Nanobody designs against Stage 0 sporulation protein A homolog from Pseudobacteroides

Target sequence: MYSIILISNDNFGNSLKKELRKRKFKMFFSSKPKPGLDKAKTKRPDILIINYVFKGSFMLFDMIKEIRSDSTLKNSLVFILSENKDEFDKVLAIELGADEYMVKPVDINQILFKLKCLLRYKKNILH

Starting nanobody: QVQLVESGGGLVQAGGSLRLSCAASGFDFSRSFMGWYRQAPGKEREFVAAIRLSSGITYYADSVKGRFTISRDNAKNTVYLQMNSLKPEDTAVYYCAVFERPGFSRRSFNYYWGQGTQVTVSS

A model of the two together, with the target as the first chain:
């Protein structure tokens, strides 16, 4: 029913991919941000999950900005999983257009709950 | 057009104080943040402090909490960074930033940088 691209470069991302496939999501995967974003523009997923350790916060912020400026991705849900605990980075990511920002460590069941909440909200807006 | 004018950098001994200023114009005040980032040679630019201009809510990096204070003067569209108890590790180029969302569209968000001001803390 719903499709997800997971952009991830770690073992937590591998575990998350397996769990999301059990839940009947159509999955796309990339280990790097740029190829992942290019794939997302082609596959047009409902959700982008970004679980990637960027060299600096502005690389993430630039990616969110690119997603929101792209005609095919501007309405996709953007879910960030981050090692960064800085409260301002979370605030700014949300202001830039992320729909969720969770600081690791985080339980996969918490991620699944937030995804279900976001998808229910999107379904109600779109009819 | 967004314009940023930074001042207040310089050389100071460890334990000393400096006050940085950033005067900004050309953006929608009500949905904007201003802040400071710093970059030491060979390191990534890192967050220091920020303030939401409409509400005055502040944010600090853990490394500067209790030593640095960000404040605003809305009448002058100016943000200040009071830096106390300076350490050699605080030596960097300090960049003023504006984070602007001039409309409600997700596609209108931008951020702008100043030219930077050098802060050097000698032991």
């Amino acid at each position: 029913m719903y499709s997800i691209i997971l952009i991830s470069n770690d073992n937590f991302g591998n575990s998350l991919k397996k769990e999301l496939r059990k839940r009947k999501f159509k999955m796309f995967f990339s280990s790097k941000p740029k190829p992942g974003l290019d794939k997302a523009k082609t596959k047009r997923p409902d959700i982008l999950i970004i679980n990637y350790v960027f060299k600096g916060s502005f690389m993430l912020f630039d990616m969110i900005k690119e997603i929101r400026s792209d005609s095919t991705l501007k309405n996709s849900l953007v879910f960030i999983l981050s090692e960064n605990k800085d409260e301002f980075d979370k605030v700014l990511a949300i202001e830039l257009g992320a729909d969720e920002y969770m600081v690791k460590p985080v339980d996969i069941n918490q991620i699944l709950f937030k995804l279900k909440c976001l998808l229910r909200y999107k379904k109600n807006i779109l009819h | 057009q967004v314009q940023l004018v930074e001042s207040g950098g310089g050389l100071v001994q460890a334990g000393g104080s400096l006050r940085l200023s950033c005067a900004a114009s050309g953006f929608d005040f009500s949905r904007s943040f201003m802040g400071w980032y710093r970059q030491a040679p060979g390191k990534e630019r890192e967050f220091v402090a920020a303030i939401r201009l409409s509400s005055g809510i502040t944010y600090y990096a853990d490394s500067v909490k209790g030593r640095f204070t960000i404040s605003r003067d809305n009448a002058k569209n100016t943000v200040y960074l009071q830096m106390n108890s300076l350490k050699p590790e605080d030596t960097a180029v300090y960049y003023c930033a504006v984070f602007e969302r001039p409309g409600f569209s997700r596609r209108s968000f931008n951020y702008y940088w100043g030219q930077g001001t050098q802060v050097t803390v000698s032991s």

The site is mostly helical, with a hydrophobic patch of target Phe58, Phe88, Val91, Leu92 and Leu96 and the charged Lys55, Asp62, Lys65 and Glu95 nearby. The nanobody meets it with framework residues, CDR1 (including positions 31 and 33), CDR2 (including 52 and 59) and CDR3 (including 99 to 111).

All structures and binding outcomes here are computed, and none is measured. Each design is made from, and compared with, the best so far, called the parent. Swapped residues are always the binder's, and the residues they touch are the target's.

1. The first design puts phenylalanine in place of Arg101, which forms a salt bridge and a backbone hydrogen bond with Glu95, and arginine in place of Asn110, which grazes Lys65. It is predicted to bind better and becomes the parent. Phe101 rests against Leu92, Glu95 and Leu96, Arg110 still only grazes Lys65, and binder Arg106 leaves target Asp99 for Leu96 and Gly97. Covering the leucines may help, though the swaps are not tested separately.

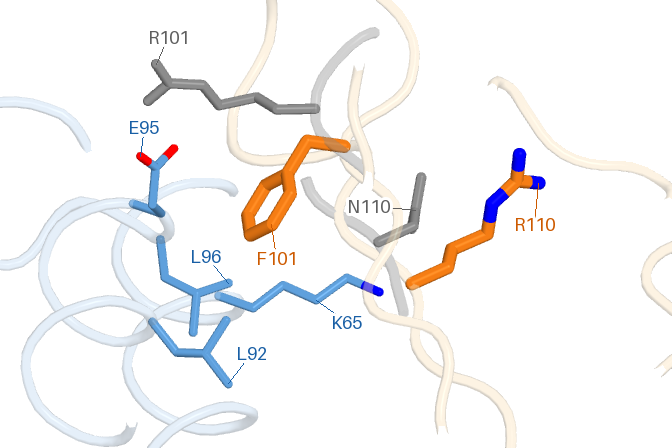
Phenylalanine replaces Arg101 and arginine replaces Asn110 near target Lys65, Leu92, Glu95 and Leu96, with old side chains gray, new ones orange and target residues blue. Throughout, dashed lines are the polar contacts of just the one model drawn; only those that persist from model to model count as bonds in the text.

2. Leucine goes in place of Phe101, which touches Leu92, Glu95 and Leu96, and lysine in place of Tyr111, which lies against Phe58 and hydrogen-bonds to Asp62. Predicted binding is worse. The nanobody shifts, Leu101 scarcely reaches Leu92, and Lys111 keeps Phe58 but, despite its charge, loses Asp62. Either loss could be responsible.

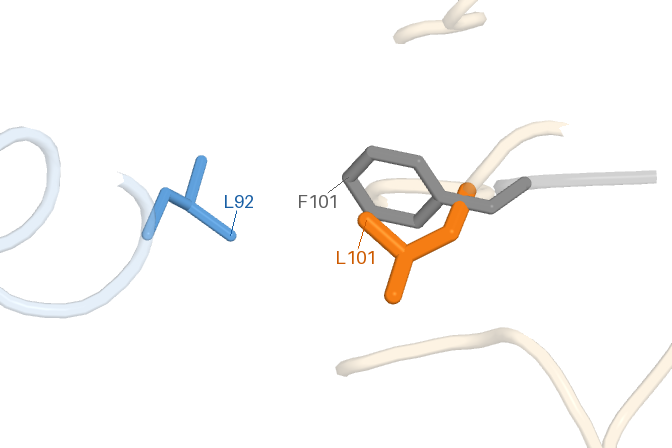
Leucine replaces Phe101 near target Leu92, with the parent laid onto the new pose.

3. Histidine goes in place of both Phe33, which contacts Phe88, Val91, Leu92 and Glu95, and Phe101, beside Leu92, Glu95 and Leu96. This design is predicted to bind far worse. His33 retains only Phe88 and His101 only Glu95, suggesting that smaller, polar rings cover this hydrophobic surface poorly.

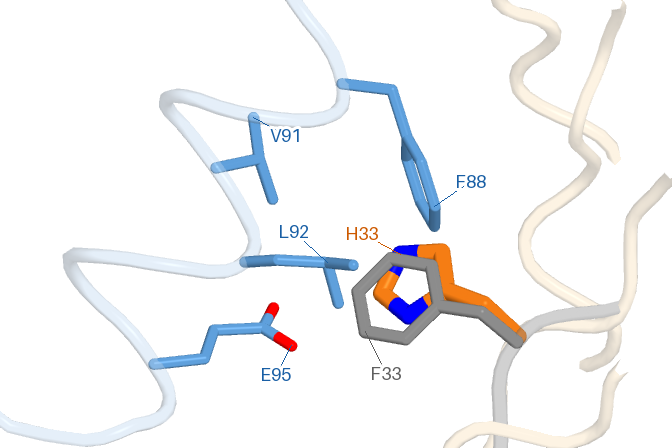
Histidine replaces Phe33 beside target Phe88, Val91, Leu92 and Glu95.

4. This design has lysine in place of Tyr59, which covers Glu87, Phe88 and Val91, and methionine in place of Phe109, which touches Leu96 and makes a backbone hydrogen bond to Lys65. It is predicted to bind far worse. No reliable pose emerges, so contacts cannot explain the result, though losing two interface rings is a plausible cause.

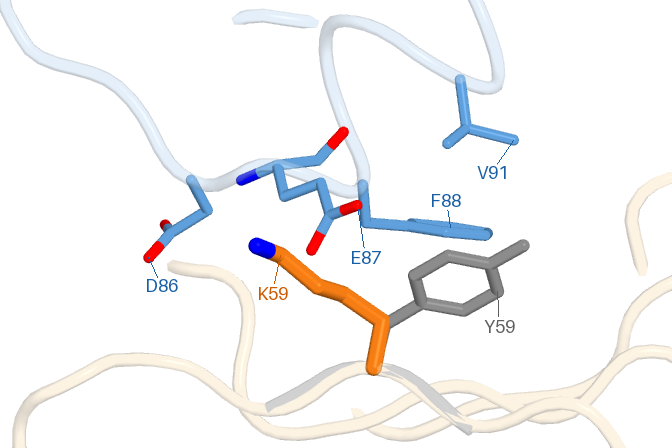
Lysine replaces Tyr59 near target Glu87, Phe88 and Val91, with the variant laid onto the parent's pose.

5. Tyrosine goes in place of Phe33, which meets Phe88, Val91, Leu92 and Glu95, and tryptophan in place of Arg107, which lies against Arg68 and Ser69. Predicted binding is about the same, and the parent stays. Tyr33 loses Leu92 but hydrogen-bonds to Glu95, perhaps an even trade, while Trp107 keeps the same neighbors.

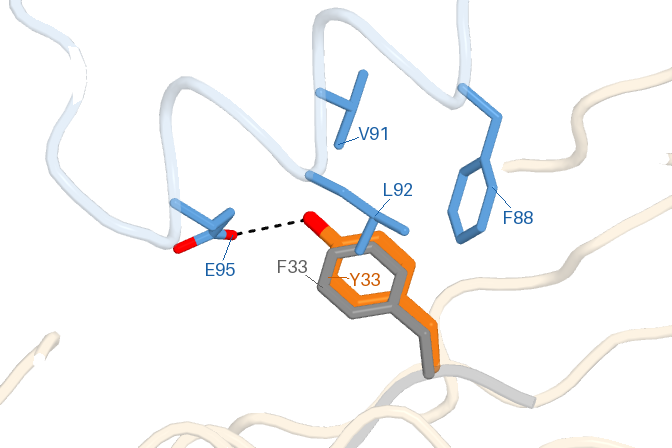
Tyrosine replaces Phe33 beside target Phe88, Val91, Leu92 and Glu95.

6. Arginine returns in place of Phe101, over Leu92, Glu95 and Leu96, with leucine in place of Phe109, which contacts Lys65 and Leu96. The result is predicted to bind worse. Arg101 regains its Glu95 salt bridge, and Leu109 touches Leu92, Glu95 and Leu96 but lacks the backbone bond to Lys65. Binder Arg107 also sits close to target Arg68, so charge repulsion may contribute.

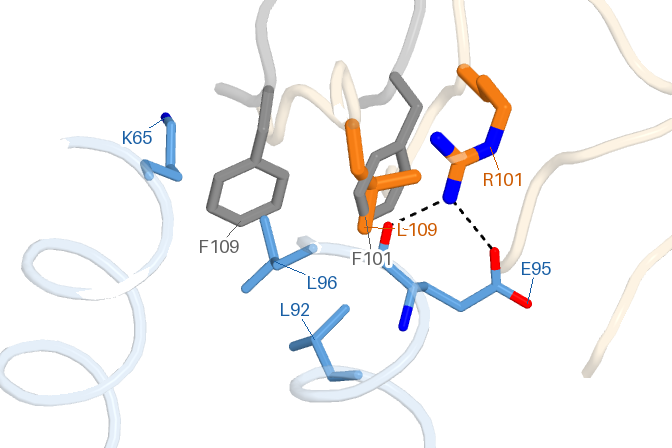
Leucine replaces Phe109 and arginine replaces Phe101 near target Lys65, Leu92, Glu95 and Leu96.

7. The swaps are methionine in place of Phe99, nestled among Phe58, Phe88 and Leu92, and phenylalanine in place of Tyr111, which contacts Phe58 and Asp62. Together they worsen predicted binding. Met99 misses Phe58, while Phe111 keeps it but has no hydroxyl to offer Asp62. The cost could lie in aromatic packing, the hydrogen bond or both.

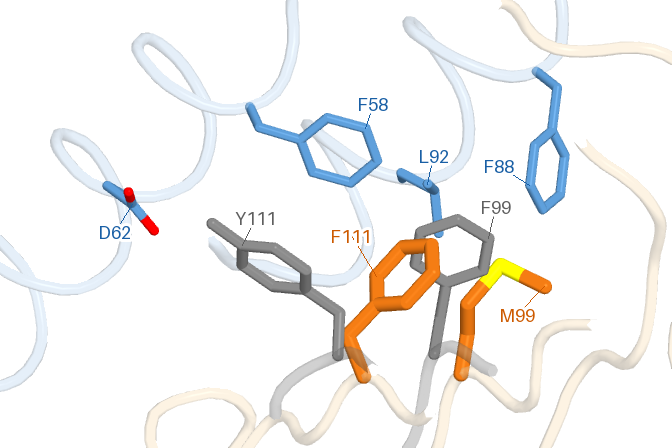
Methionine replaces Phe99 and phenylalanine replaces Tyr111 near target Phe58, Asp62, Phe88 and Leu92.

8. Glutamine goes in place of Phe33, against Phe88, Val91, Leu92 and Glu95, and lysine in place of Arg106, against Leu96 and Gly97. The nanobody is predicted to bind far worse. Gln33 keeps Phe88 and hydrogen-bonds to Glu95 but loses Val91 and Leu92, and Lys106 merely brushes Glu95. The polar bond apparently cannot repay the lost packing.

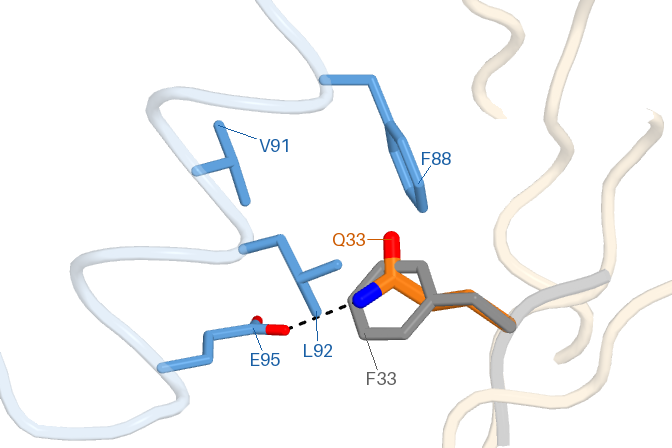
Glutamine replaces Phe33 beside target Phe88, Val91, Leu92 and Glu95.

9. Methionine stands in place of both Arg106, which touches Leu96 and Gly97, and Phe109, which touches Lys65 and Leu96. Binding is predicted to be worse. Met106 only skims Glu95, whereas Met109 preserves the old contacts. Lost packing at 106 or a more flexible side chain at 109 might account for it.

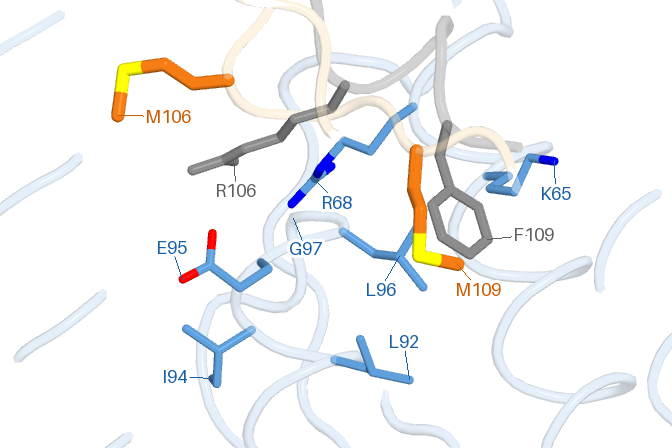
Methionines replace Arg106 and Phe109 near target Lys65, Glu95, Leu96 and Gly97.

10. This design carries tyrosine in place of Phe99, among Phe58, Phe88 and Leu92, and arginine in place of Phe101, on Leu92, Glu95 and Leu96. It is predicted to bind worse. Tyr99 keeps the same partners, and Arg101 trades the leucines for the Glu95 salt bridge. Both swaps add polarity beside hydrophobic surface, which may be the penalty.

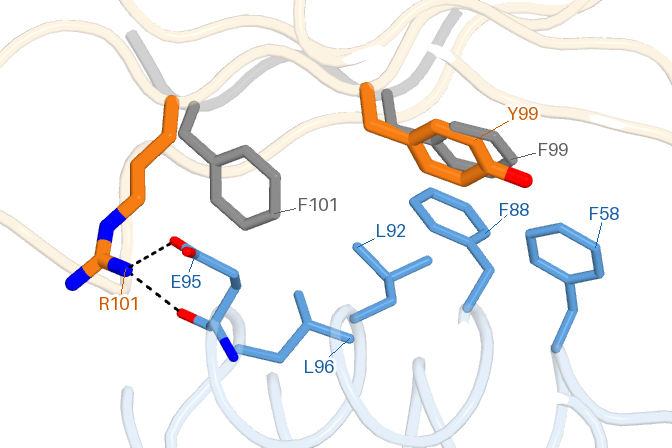
Tyrosine replaces Phe99 and arginine replaces Phe101 near target Phe58, Phe88, Leu92 and Glu95.

11. Asparagine returns in place of Arg110, which grazes Lys65, with tryptophan in place of Tyr111, the partner of Phe58 and Asp62. Predicted to bind better, this becomes the parent, with Phe101 carried along. Asn110 hydrogen-bonds to Lys65, and Trp111 spans Phe58, Phe61 and Asp62 without tyrosine's hydrogen bond. The broader ring and the new bond could both contribute.

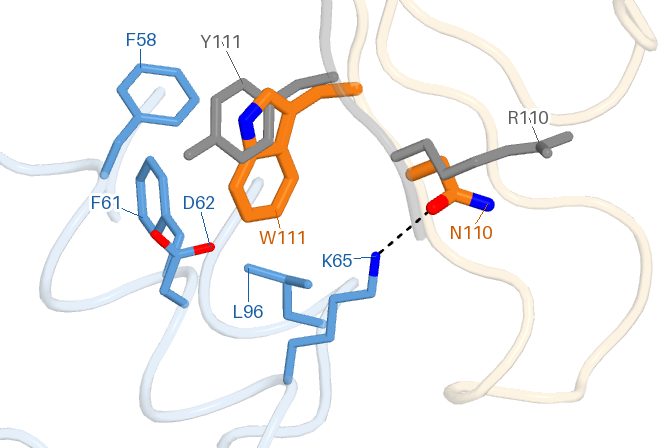
Tryptophan replaces Tyr111 and asparagine replaces Arg110 near target Phe58, Phe61, Asp62 and Lys65.

12. Tyrosine goes in place of Phe33, now touching Phe88, Val91 and Glu95, and methionine in place of Phe99, touching Phe58, Phe88 and Leu92. The prediction is worse binding. Tyr33 adds a hydrogen bond to Glu95, but Met99 again misses Phe58, and binder Asn110 loses its bond to Lys65. Designs 5 and 7 cast suspicion on the methionine without isolating it.

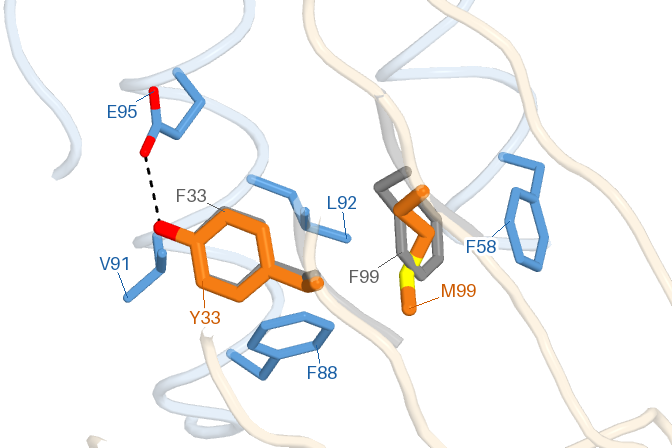
Tyrosine replaces Phe33 and methionine replaces Phe99 near target Phe58, Phe88, Val91 and Glu95.

13. Here methionine is in place of Phe109, which contacts Lys65 and Leu96, and tyrosine in place of Trp111, which spans Phe58, Phe61 and Asp62. The design is predicted to bind worse. Met109 holds the same contacts and Tyr111 hydrogen-bonds to Asp62, but the Phe61 contact and binder Asn110's bond to Lys65 disappear. Undoing these gains from design 11 is a likely reason.

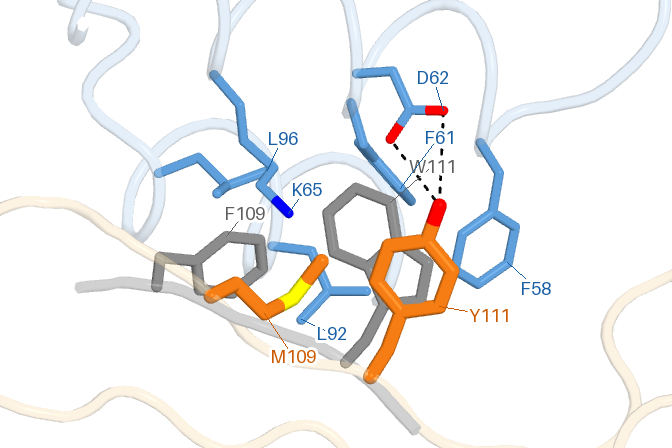
Tyrosine replaces Trp111 and methionine replaces Phe109 near target Phe58, Phe61, Asp62, Lys65 and Leu96.

14. Glutamate goes in place of Phe109, beside Lys65 and Leu96, and asparagine in place of Trp111, over Phe58, Phe61 and Asp62. Predicted binding is far worse. Glu109 forms a salt bridge with Lys65 and still meets Leu96, but Asn111 hardly reaches Phe58 or Lys65. The charge pair seems a poor substitute for two aromatic side chains.

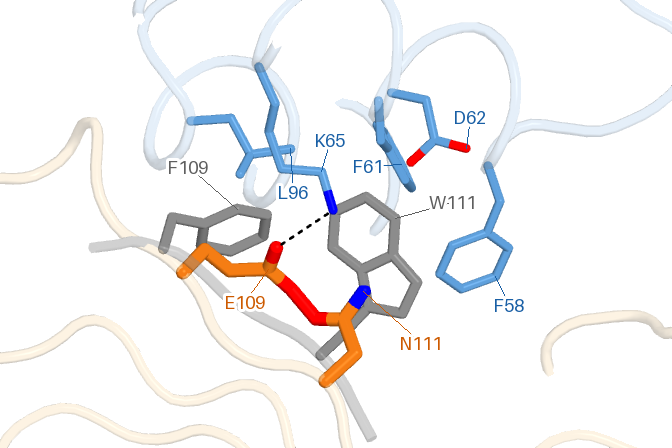
Asparagine replaces Trp111 and glutamate replaces Phe109 near target Phe58, Phe61, Lys65 and Leu96.

15. The swaps are lysine in place of Arg31, which has no lasting target contact, and serine in place of Arg107, which touches Ser69. The design is predicted to bind about as well as the parent, which is kept. Lys31 also lacks a steady partner and Ser107 still meets Ser69, suggesting that both positions are peripheral.

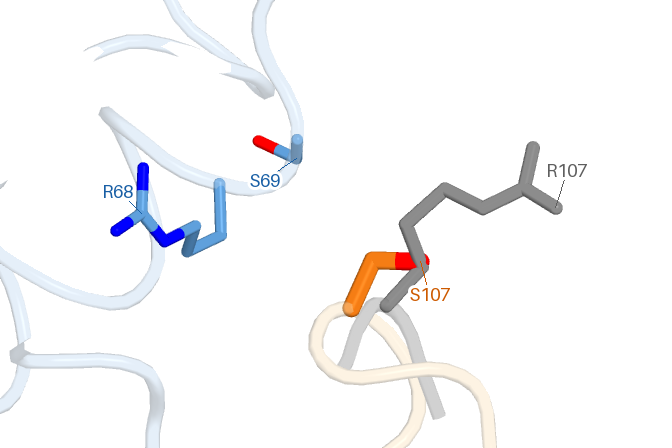
Serine replaces Arg107 beside target Arg68 and Ser69.

16. Leucine goes in place of Phe33, against Phe88, Val91 and Glu95, and tyrosine in place of Phe109, against Lys65 and Leu96. This design is predicted to bind far worse. Its placement is too uncertain to read contacts from, so blaming the missing ring or the added hydroxyl would be guesswork.

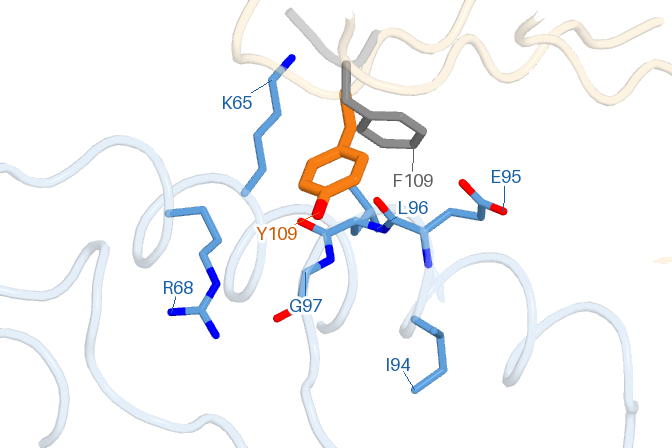
Tyrosine replaces Phe109 near target Lys65, Glu95 and Leu96, with the variant laid onto the parent's pose.

17. Tryptophan goes in place of Tyr59, which covers Glu87, Phe88 and Val91, and proline in place of Phe101, now touching Leu92 and Glu95. The design is predicted to bind better and becomes the parent. Trp59 keeps the same partners, Pro101 only brushes Glu95, and binder Phe109 gains contact with Glu95. These contacts do not clearly explain the gain: tryptophan may cover its patch more fully, or proline may stiffen CDR3.

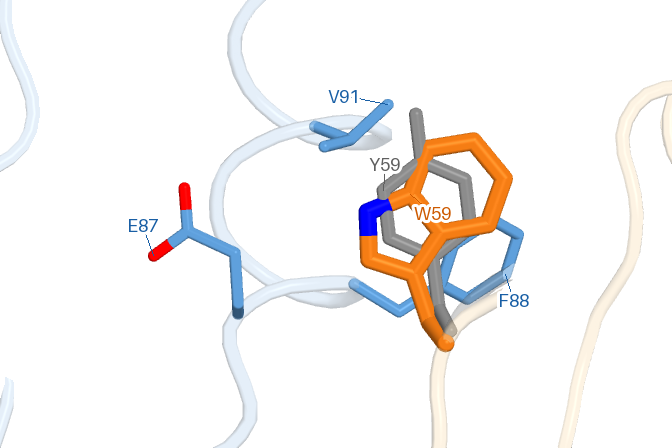
Tryptophan replaces Tyr59 beside target Glu87, Phe88 and Val91.

Design 17 is the best overall. It differs from the start by Trp59, Pro101 and Trp111, has a confidently modelled interface, and is predicted to bind far better than the starting nanobody.

Final sequence: QVQLVESGGGLVQAGGSLRLSCAASGFDFSRSFMGWYRQAPGKEREFVAAIRLSSGITWYADSVKGRFTISRDNAKNTVYLQMNSLKPEDTAVYYCAVFEPPGFSRRSFNWYWGQGTQVTVSS

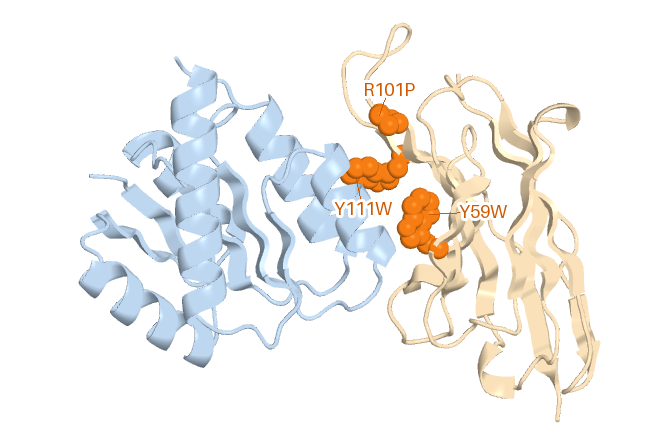
The final complex shows the target in pale blue and the binder in pale orange, with binder Trp59, Pro101 and Trp111 as orange spheres.

The predictions favor aromatic coverage of the target's hydrophobic patch, although paired swaps leave individual contributions uncertain. Binder Phe33 and Trp59 cover target Phe88 and Val91, with tyrosine apparently tolerated at 33. Binder Phe99 bridges target Phe58, Phe88 and Leu92, binder Phe109 covers target Leu96, and binder Trp111 reaches across target Phe58 and Phe61. Framework Tyr37, Phe47 and Trp113, never varied, add further packing.

The favored polar contacts surround these rings: hydrogen bonds from binder Asn110 and the backbone at 109 to target Lys65, and salt bridges from the unvaried binder Glu44 and Arg52 to target Lys55 and Glu95, respectively. Position 101 appears to suit proline or phenylalanine and need not make much contact, while 31 and 107 look permissive. The predictions disfavor designs that trade the rings at 33, 59, 99, 109 or 111 for smaller, flexible or charged side chains, even when the trade brings a new hydrogen bond or salt bridge.